Recognition of a strand-rich surface by a small designed protein

The surface covered here is built mostly from target strands, with loop residues at its edges. It offers a nonpolar stretch rich in valine, leucine and proline, several aromatic rings, and a scattering of charged side chains, chiefly arginine. It belongs to a pyridoxamine 5'-phosphate oxidase family protein from a Chloroflexota bacterium, and the sequence shown may be one domain of it. The binder is a minibinder of 67 residues. Every structure and every verdict on binding below was computed; none was measured in an experiment.

Target sequence: MIDWTEELLTQIEAFSRVALSYPGIDGYPVVLPLPLAFDRDKRCFTLPIPHQRPVPASMEQVSLTLLRYDEQMKGERYLLLYGHMTETGKDWTFTPSHVVLRQWRRRA

Starting binder sequence: MDEEELLKWIKRVVENSKRYLGDNTSVFIFIDTEEHEAEIIFETPDDILTLIFDYKKKEYFVLFKIR

Modelled complex:
Amino acid sequence: MIDWTEELLTQIEAFSRVALSYPGIDGYPVVLPLPLAFDRDKRCFTLPIPHQRPVPASMEQVSLTLLRYDEQMKGERYLLLYGHMTETGKDWTFTPSHVVLRQWRRRA
Amino acid sequence: MDEEELLKWIKRVVENSKRYLGDNTSVFIFIDTEEHEAEIIFETPDDILTLIFDYKKKEYFVLFKIR
Repeated sequence: MIDWTEELLTQIEAFSRVALSYPGIDGYPVVLPLPLAFDRDKRCFTLPIPHQRPVPASMEQVSLTLLRYDEQMKGERYLLLYGHMTETGKDWTFTPSHVVLRQWRRRA
Repeated sequence: MDEEELLKWIKRVVENSKRYLGDNTSVFIFIDTEEHEAEIIFETPDDILTLIFDYKKKEYFVLFKIR
């Protein structure tokens, strides 16, 4: 269950683009960049579908990743949202079910 | 996961994504055998997408940066 604080909502809205990942038809991950389209009230994302996107094998193991910098740490921190997609007319709607804050630093 | 399975996994992930990211996409692959970690980087003109795969646990996550 996501704790939808004002802090989280504001952090999401600070981004202009996201990285989408889902299992492709062969069962291996696909990664795609998309513009951010977040609905604060519905707590979901609109995913504009490219014409020739790879066919997903599952709508239930979907992630969106946003880049976040930590003011107190000297590294890149990431907001990872996990959830599912549903097809909504011409677009997909991503509904997150949990969130992970992850720190990662490229090794030299 | 053994190294043969890892190489297949990496190949499939690259094939799945590169064709849709565009012709100007560079792919870089790094493997850390001590940490059992593979890093697959897709660099497009606009974005950097990185898939980090722990091939011991068979878990991955995606990192993202706007260029």

In the starting model, the binder's first helix lies near target residues Y28 to V31, its third and fourth strands cover much of the remaining strand surface, and the loop after the helix reaches P50 to P54. Binder residues R12 and N16 engage the target's D26, while F61 and L63 meet W104. Each step below was judged against the working design, the best version so far.

The first step combined Y60R/F61T on binder strand 4. Y60 had rested on the target's P29, and F61 had lain against L80, R102 and W104. Carrying Y60R/F61T, the binder was predicted to form a much weaker interaction with the target than the working design did, so the starting sequence was kept. Neither new side chain could be placed reliably. A likely reason is that a charged residue and a small polar one are poor replacements for two aromatic rings on a largely nonpolar surface, though the pair cannot be separated.

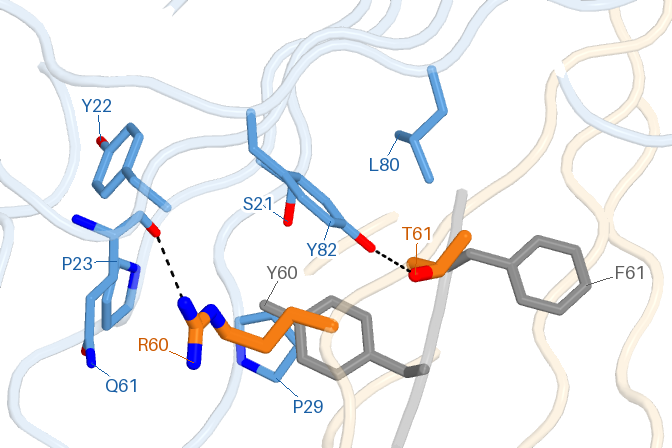
Y60R and F61T near target residues P29, L80 and Y82, with old side chains in gray, new ones in orange and the target in blue. The close-ups each come from a single predicted structure, whose polar contacts are dashed; the description keeps to bonds found in a majority of the models.

The next step joined S17A on the helix to D47L on strand 3. The S17 side chain had hydrogen-bonded to the backbone of the target's V31; D47 had formed a salt bridge with R17 and touched P33. The effect of S17A/D47L on binding, judged against the working design, was a large predicted reduction, and the pair was dropped. A17 made only slight contact with V31, and L47 kept P33 but not the salt bridge. Neighboring D46 paired with R17 instead, evidently without making up the loss. Lost polar contacts probably contributed, in shares that remain unknown.

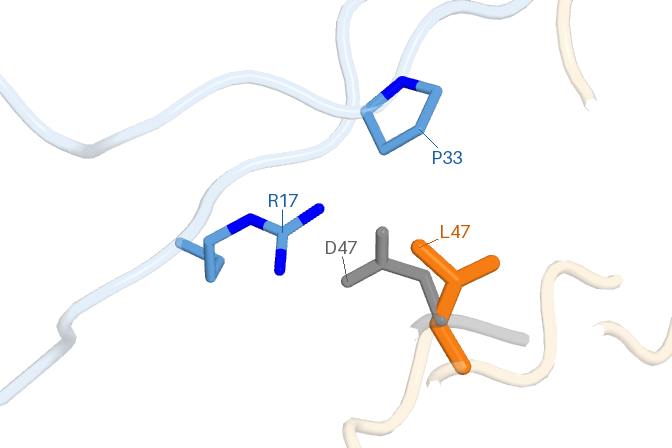
D47L beside target residues R17 and P33.

L51M/F61A followed, both on binder strands. L51 had sat against the target's P29, and F61 against L80, R102 and W104. L51M/F61A was predicted to weaken binding greatly, so the starting sequence still stood. M51 grazed P29 and V31, while A61 made faint contact with L80 and R102 and none with W104. Alanine is probably too small to fill the space of a phenylalanine ring, but M51 may share the blame.

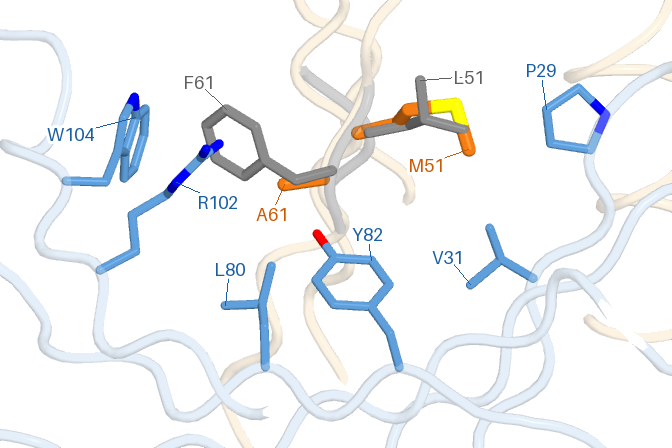
F61A and L51M near target residues P29, V31, L80, R102 and W104.

The fourth step was a single mutation, F64Y, on strand 4. F64 had nestled among the target's R17, V18, A19 and T65. Seemingly, the F64Y variant's computed affinity for the target was about the same as that of the working design, which was left unchanged. Y64 kept all four neighbors and added a hydrogen bond to R17. The likely reading is that the ring does most of the work here and the extra hydroxyl is merely tolerated.

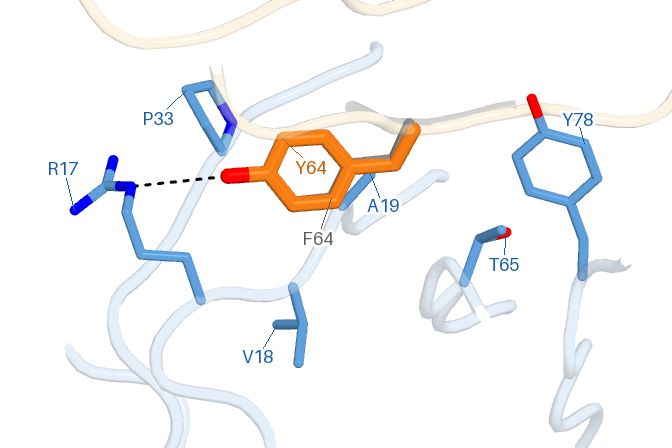
F64Y among target residues R17, V18, A19 and T65.

L21V/L49Q came next, one mutation in the loop after the helix and one on strand 3. L21 had touched the target's P33; L49 had covered V31, L32 and P33. Carrying L21V/L49Q, the binder was predicted to bind the target more weakly than the working design, and the pair was not kept. Q49 held its old contacts, reached A19 and hydrogen-bonded to the backbone of L32, whereas V21 only skimmed V31 and P33. Valine's shorter side chain may explain part of the loss, but the pair leaves this open.

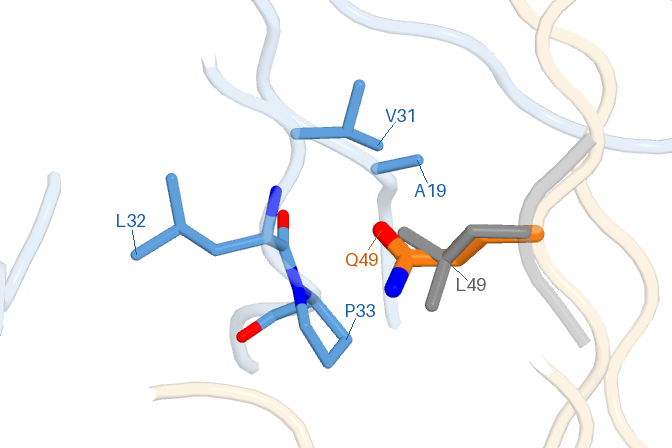
L49Q beside target residues A19, V31, L32 and P33.

W9F then changed one aromatic residue for another on the helix. W9 had rested on the target's Y28 and P29. The effect of W9F on binding, judged against the working design, was a predicted improvement, so F9 was carried forward. F9 touched the same two residues. Nearby, K8 now met Y28 and the N16 side chain hydrogen-bonded to the backbone of P29; farther off, E35 replaced E37 as the partner of R107. The smaller ring may simply be sufficient here, although its own contacts do not explain the gain.

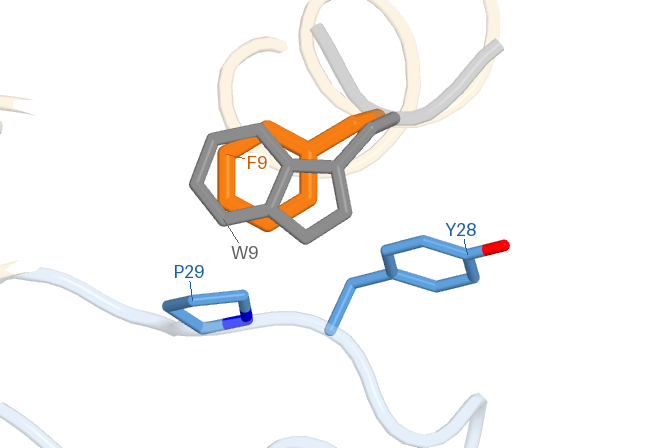
W9F against target residues Y28 and P29.

On the F9 background, S17L/L49W was tried. The S17 side chain had hydrogen-bonded to the backbone of the target's V31, and L49 had lain on V31, L32 and P33. S17L/L49W was predicted to weaken binding greatly, and F9 alone remained the working design. Neither new side chain settled into a dependable position. Both are bulkier than the residues they replaced, which may have made them hard to accommodate.

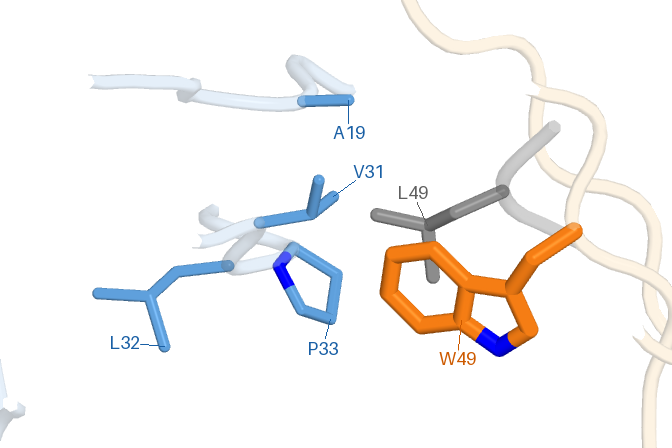
L49W near target residues A19, V31, L32 and P33.

F64W put the largest aromatic side chain at position 64, where F64 had contacted the target's R17, V18, A19 and T65. Seemingly, the F64W variant's computed affinity for the target was lower than that of the working design, and F64 stayed. W64 kept R17 and A19, gave up V18 and T65, and met L67. Around it, L49 lost L32, K65 lost L67 and I66 lost R17. The larger ring probably disturbed its neighbors.

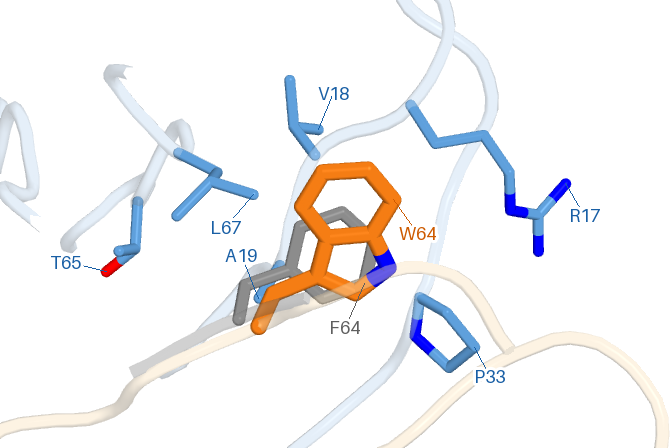
F64W among target residues R17, V18, A19, T65 and L67.

F64Y was then examined again, this time with F9 in place. F64 still contacted the target's R17, V18, A19 and T65. Carrying F64Y, the binder formed an interaction predicted to match that of the working design, so nothing was changed. Y64 hydrogen-bonded to R17 and stayed against R17, V18 and A19, but no longer touched T65; E35 also lost its salt bridge with R107. The new hydrogen bond perhaps offset small losses.

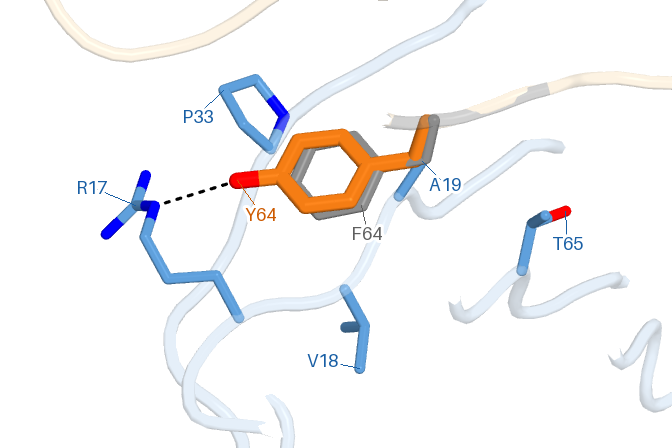
F64Y on the F9 background, near target residues R17, V18, A19 and T65.

K18L/L21M altered the end of the helix and the loop that follows. K18 had no steady contact with the target, while L21 touched L32 and P33. The effect of K18L/L21M on binding, judged against the working design, was a predicted improvement, and both mutations joined F9. L18 still made no steady contact, and M21 kept only P33. Nearby, S17 now touched V31, the backbone of R19 hydrogen-bonded to Q52, and Y20 reached V30 while losing its hydrogen bond to the backbone of Q52. These shifts do not show which mutation helped.

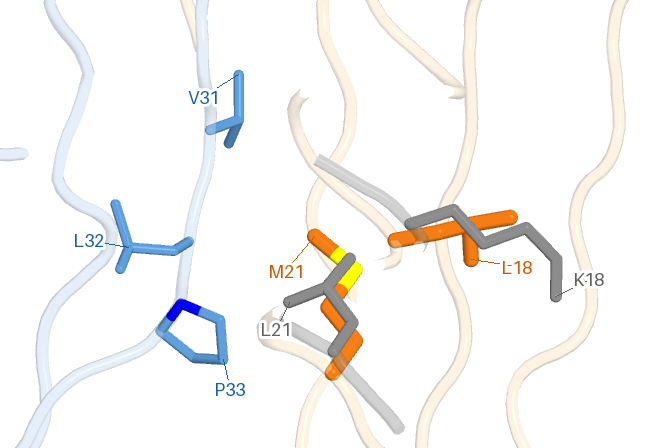
L21M and K18L near target residues V31, L32 and P33.

V13L/E39V was made on this updated design. V13 had touched the target's P29, and E39 had rested on W104. V13L/E39V was predicted to weaken binding, so neither mutation was kept. L13 reached V31 as well as P29, and V39 stayed on W104, but R19 lost its hydrogen bond to Q52 and Y20 lost V30. Removing a negative charge close to the target's R106 and R107 may also have cost something.

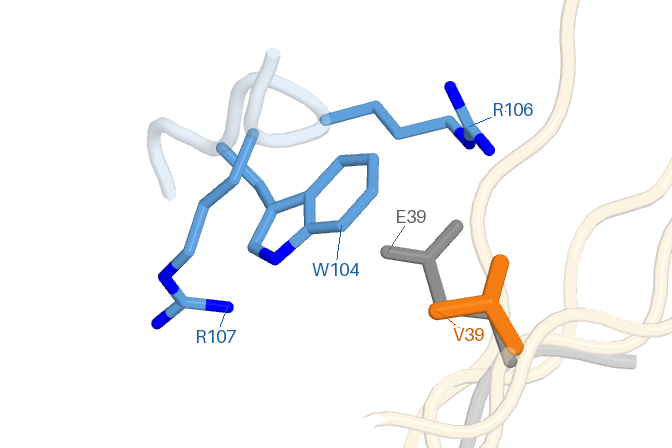
E39V beside target residues W104, R106 and R107.

V62M/F64Y paired two mutations on strand 4. V62 had sat against the target's V31 and hydrogen-bonded through its backbone to T65; F64 had its usual neighbors, R17, V18, A19 and T65. Seemingly, the V62M/F64Y variant's computed affinity for the target was lower than that of the working design, which stayed as it was. M62 kept both contacts and added A19, L20 and S21, while Y64 kept all of its own. The contacts therefore do not explain the loss. Since F64Y alone had twice been neutral, on earlier backgrounds, suspicion falls on M62.

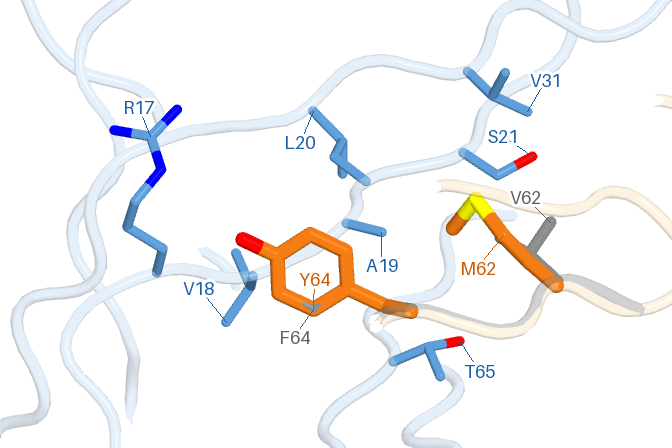
F64Y and V62M near target residues R17, V18, A19, V31 and T65.

F64E placed a negative charge where F64 had contacted the target's R17, V18, A19 and T65. Carrying F64E, the binder was predicted to interact far more weakly with the target than the working design did, and F64 was retained. E64 touched only V18 and A19 and formed no salt bridge with R17, while D47 lost P33. A charged side chain probably cannot replace the ring on this partly nonpolar patch.

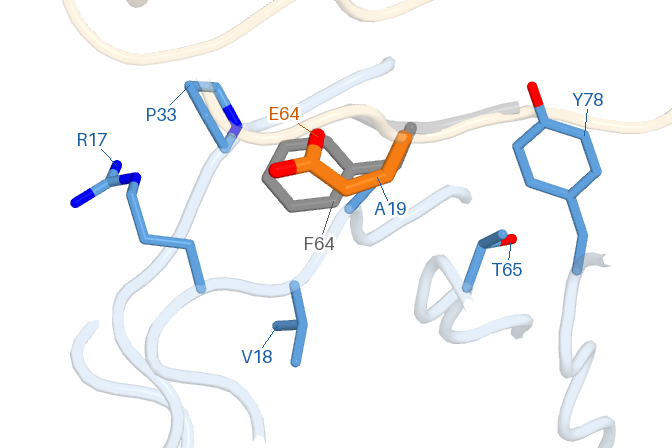
F64E near target residues R17, V18, A19 and T65.

V13L/K65L returned to position 13 and added a change on strand 4. V13 had touched the target's P29; K65 had lain on L67 and formed a salt bridge with E76. The effect of V13L/K65L on binding, judged against the working design, was a predicted reduction, and the pair was set aside. L13 again met P29 and V31, and L65 kept L67 but had no charge to offer E76. That lost salt bridge is a plausible cause, though L13 could also have contributed.

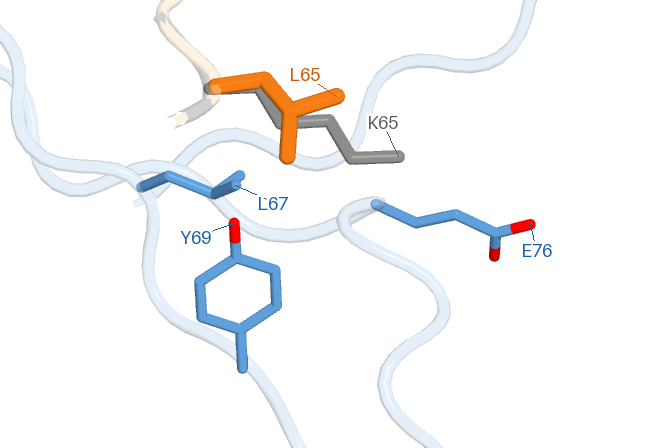
K65L beside target residues L67, Y69 and E76.

K8I/Y60V changed one residue on the helix and one on strand 4. K8 had lain against the target's Y28, and Y60 against P29. K8I/Y60V was predicted to weaken binding, and the working design was kept. I8 scarcely met Y28, V60 had no steady contact, and F61 lost L80. Valine probably has too little surface to replace the tyrosine ring, but the two mutations were not tested apart.

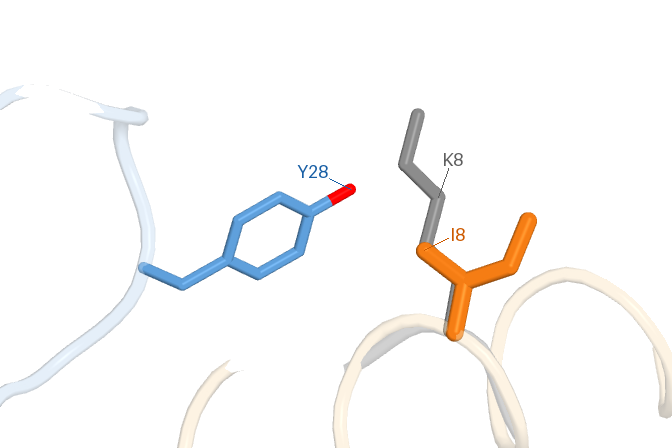
K8I beside target residue Y28.

Y20W, in the loop after the helix, was the last step. Y20 had touched the target's V30, L32, P50, Q52 and P54. Seemingly, the Y20W variant's computed affinity for the target was lower than that of the working design, so Y20 remained. W20 kept Q52 and P54 and gained R53, but lost V30, L32 and P50, and the backbone of R19 lost its hydrogen bond to Q52. The bulkier ring probably fits this site less well.

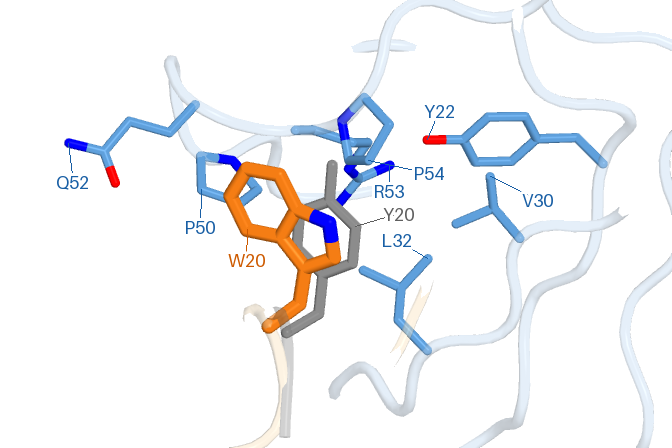
Y20W among target residues V30, L32, P50, Q52, R53 and P54.

The overall best was therefore the starting sequence with W9F, K18L and L21M, predicted to bind far better than the start.

Final binder sequence: MDEEELLKFIKRVVENSLRYMGDNTSVFIFIDTEEHEAEIIFETPDDILTLIFDYKKKEYFVLFKIR

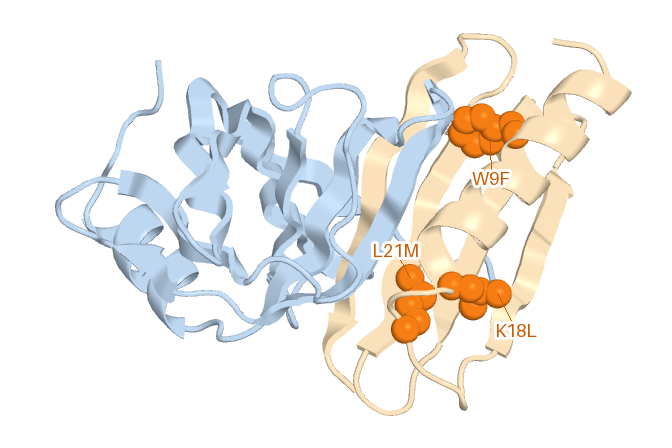
The whole final complex, with the target in pale blue, the binder in pale orange and the side chains that differ from the start as orange spheres.

Taken together, the predictions favor a binder that lays nonpolar and aromatic side chains on the target's strands and places charges only where a partner waits. Position 64 is the best tested: it wants a phenylalanine-sized ring against R17, V18, A19 and T65. Tyrosine was tolerated, tryptophan was worse, and glutamate was much worse. Position 9 favors phenylalanine over tryptophan against Y28 and P29, and position 20 favors tyrosine over tryptophan.

Other lessons are less certain because mutations came in pairs. Aromatic residues at 60 and 61 seem worth keeping, since every pair that replaced either was predicted to be worse. Leucine at 49 and valine at 13 and 62 also look preferable to the alternatives tried. At 21, methionine came with a gain and valine with a loss, each alongside another mutation. Among polar positions, S17 for the backbone of V31, D47 for R17 and K65 for E76 appear worth preserving. What the predictions advise against is a charge in place of the ring at 64, extra bulk at 64 or 20, and the loss of a charge that already has a partner. A longer list of contacts is no guarantee either: M62 touched more of the target, yet its pair was predicted to bind less well.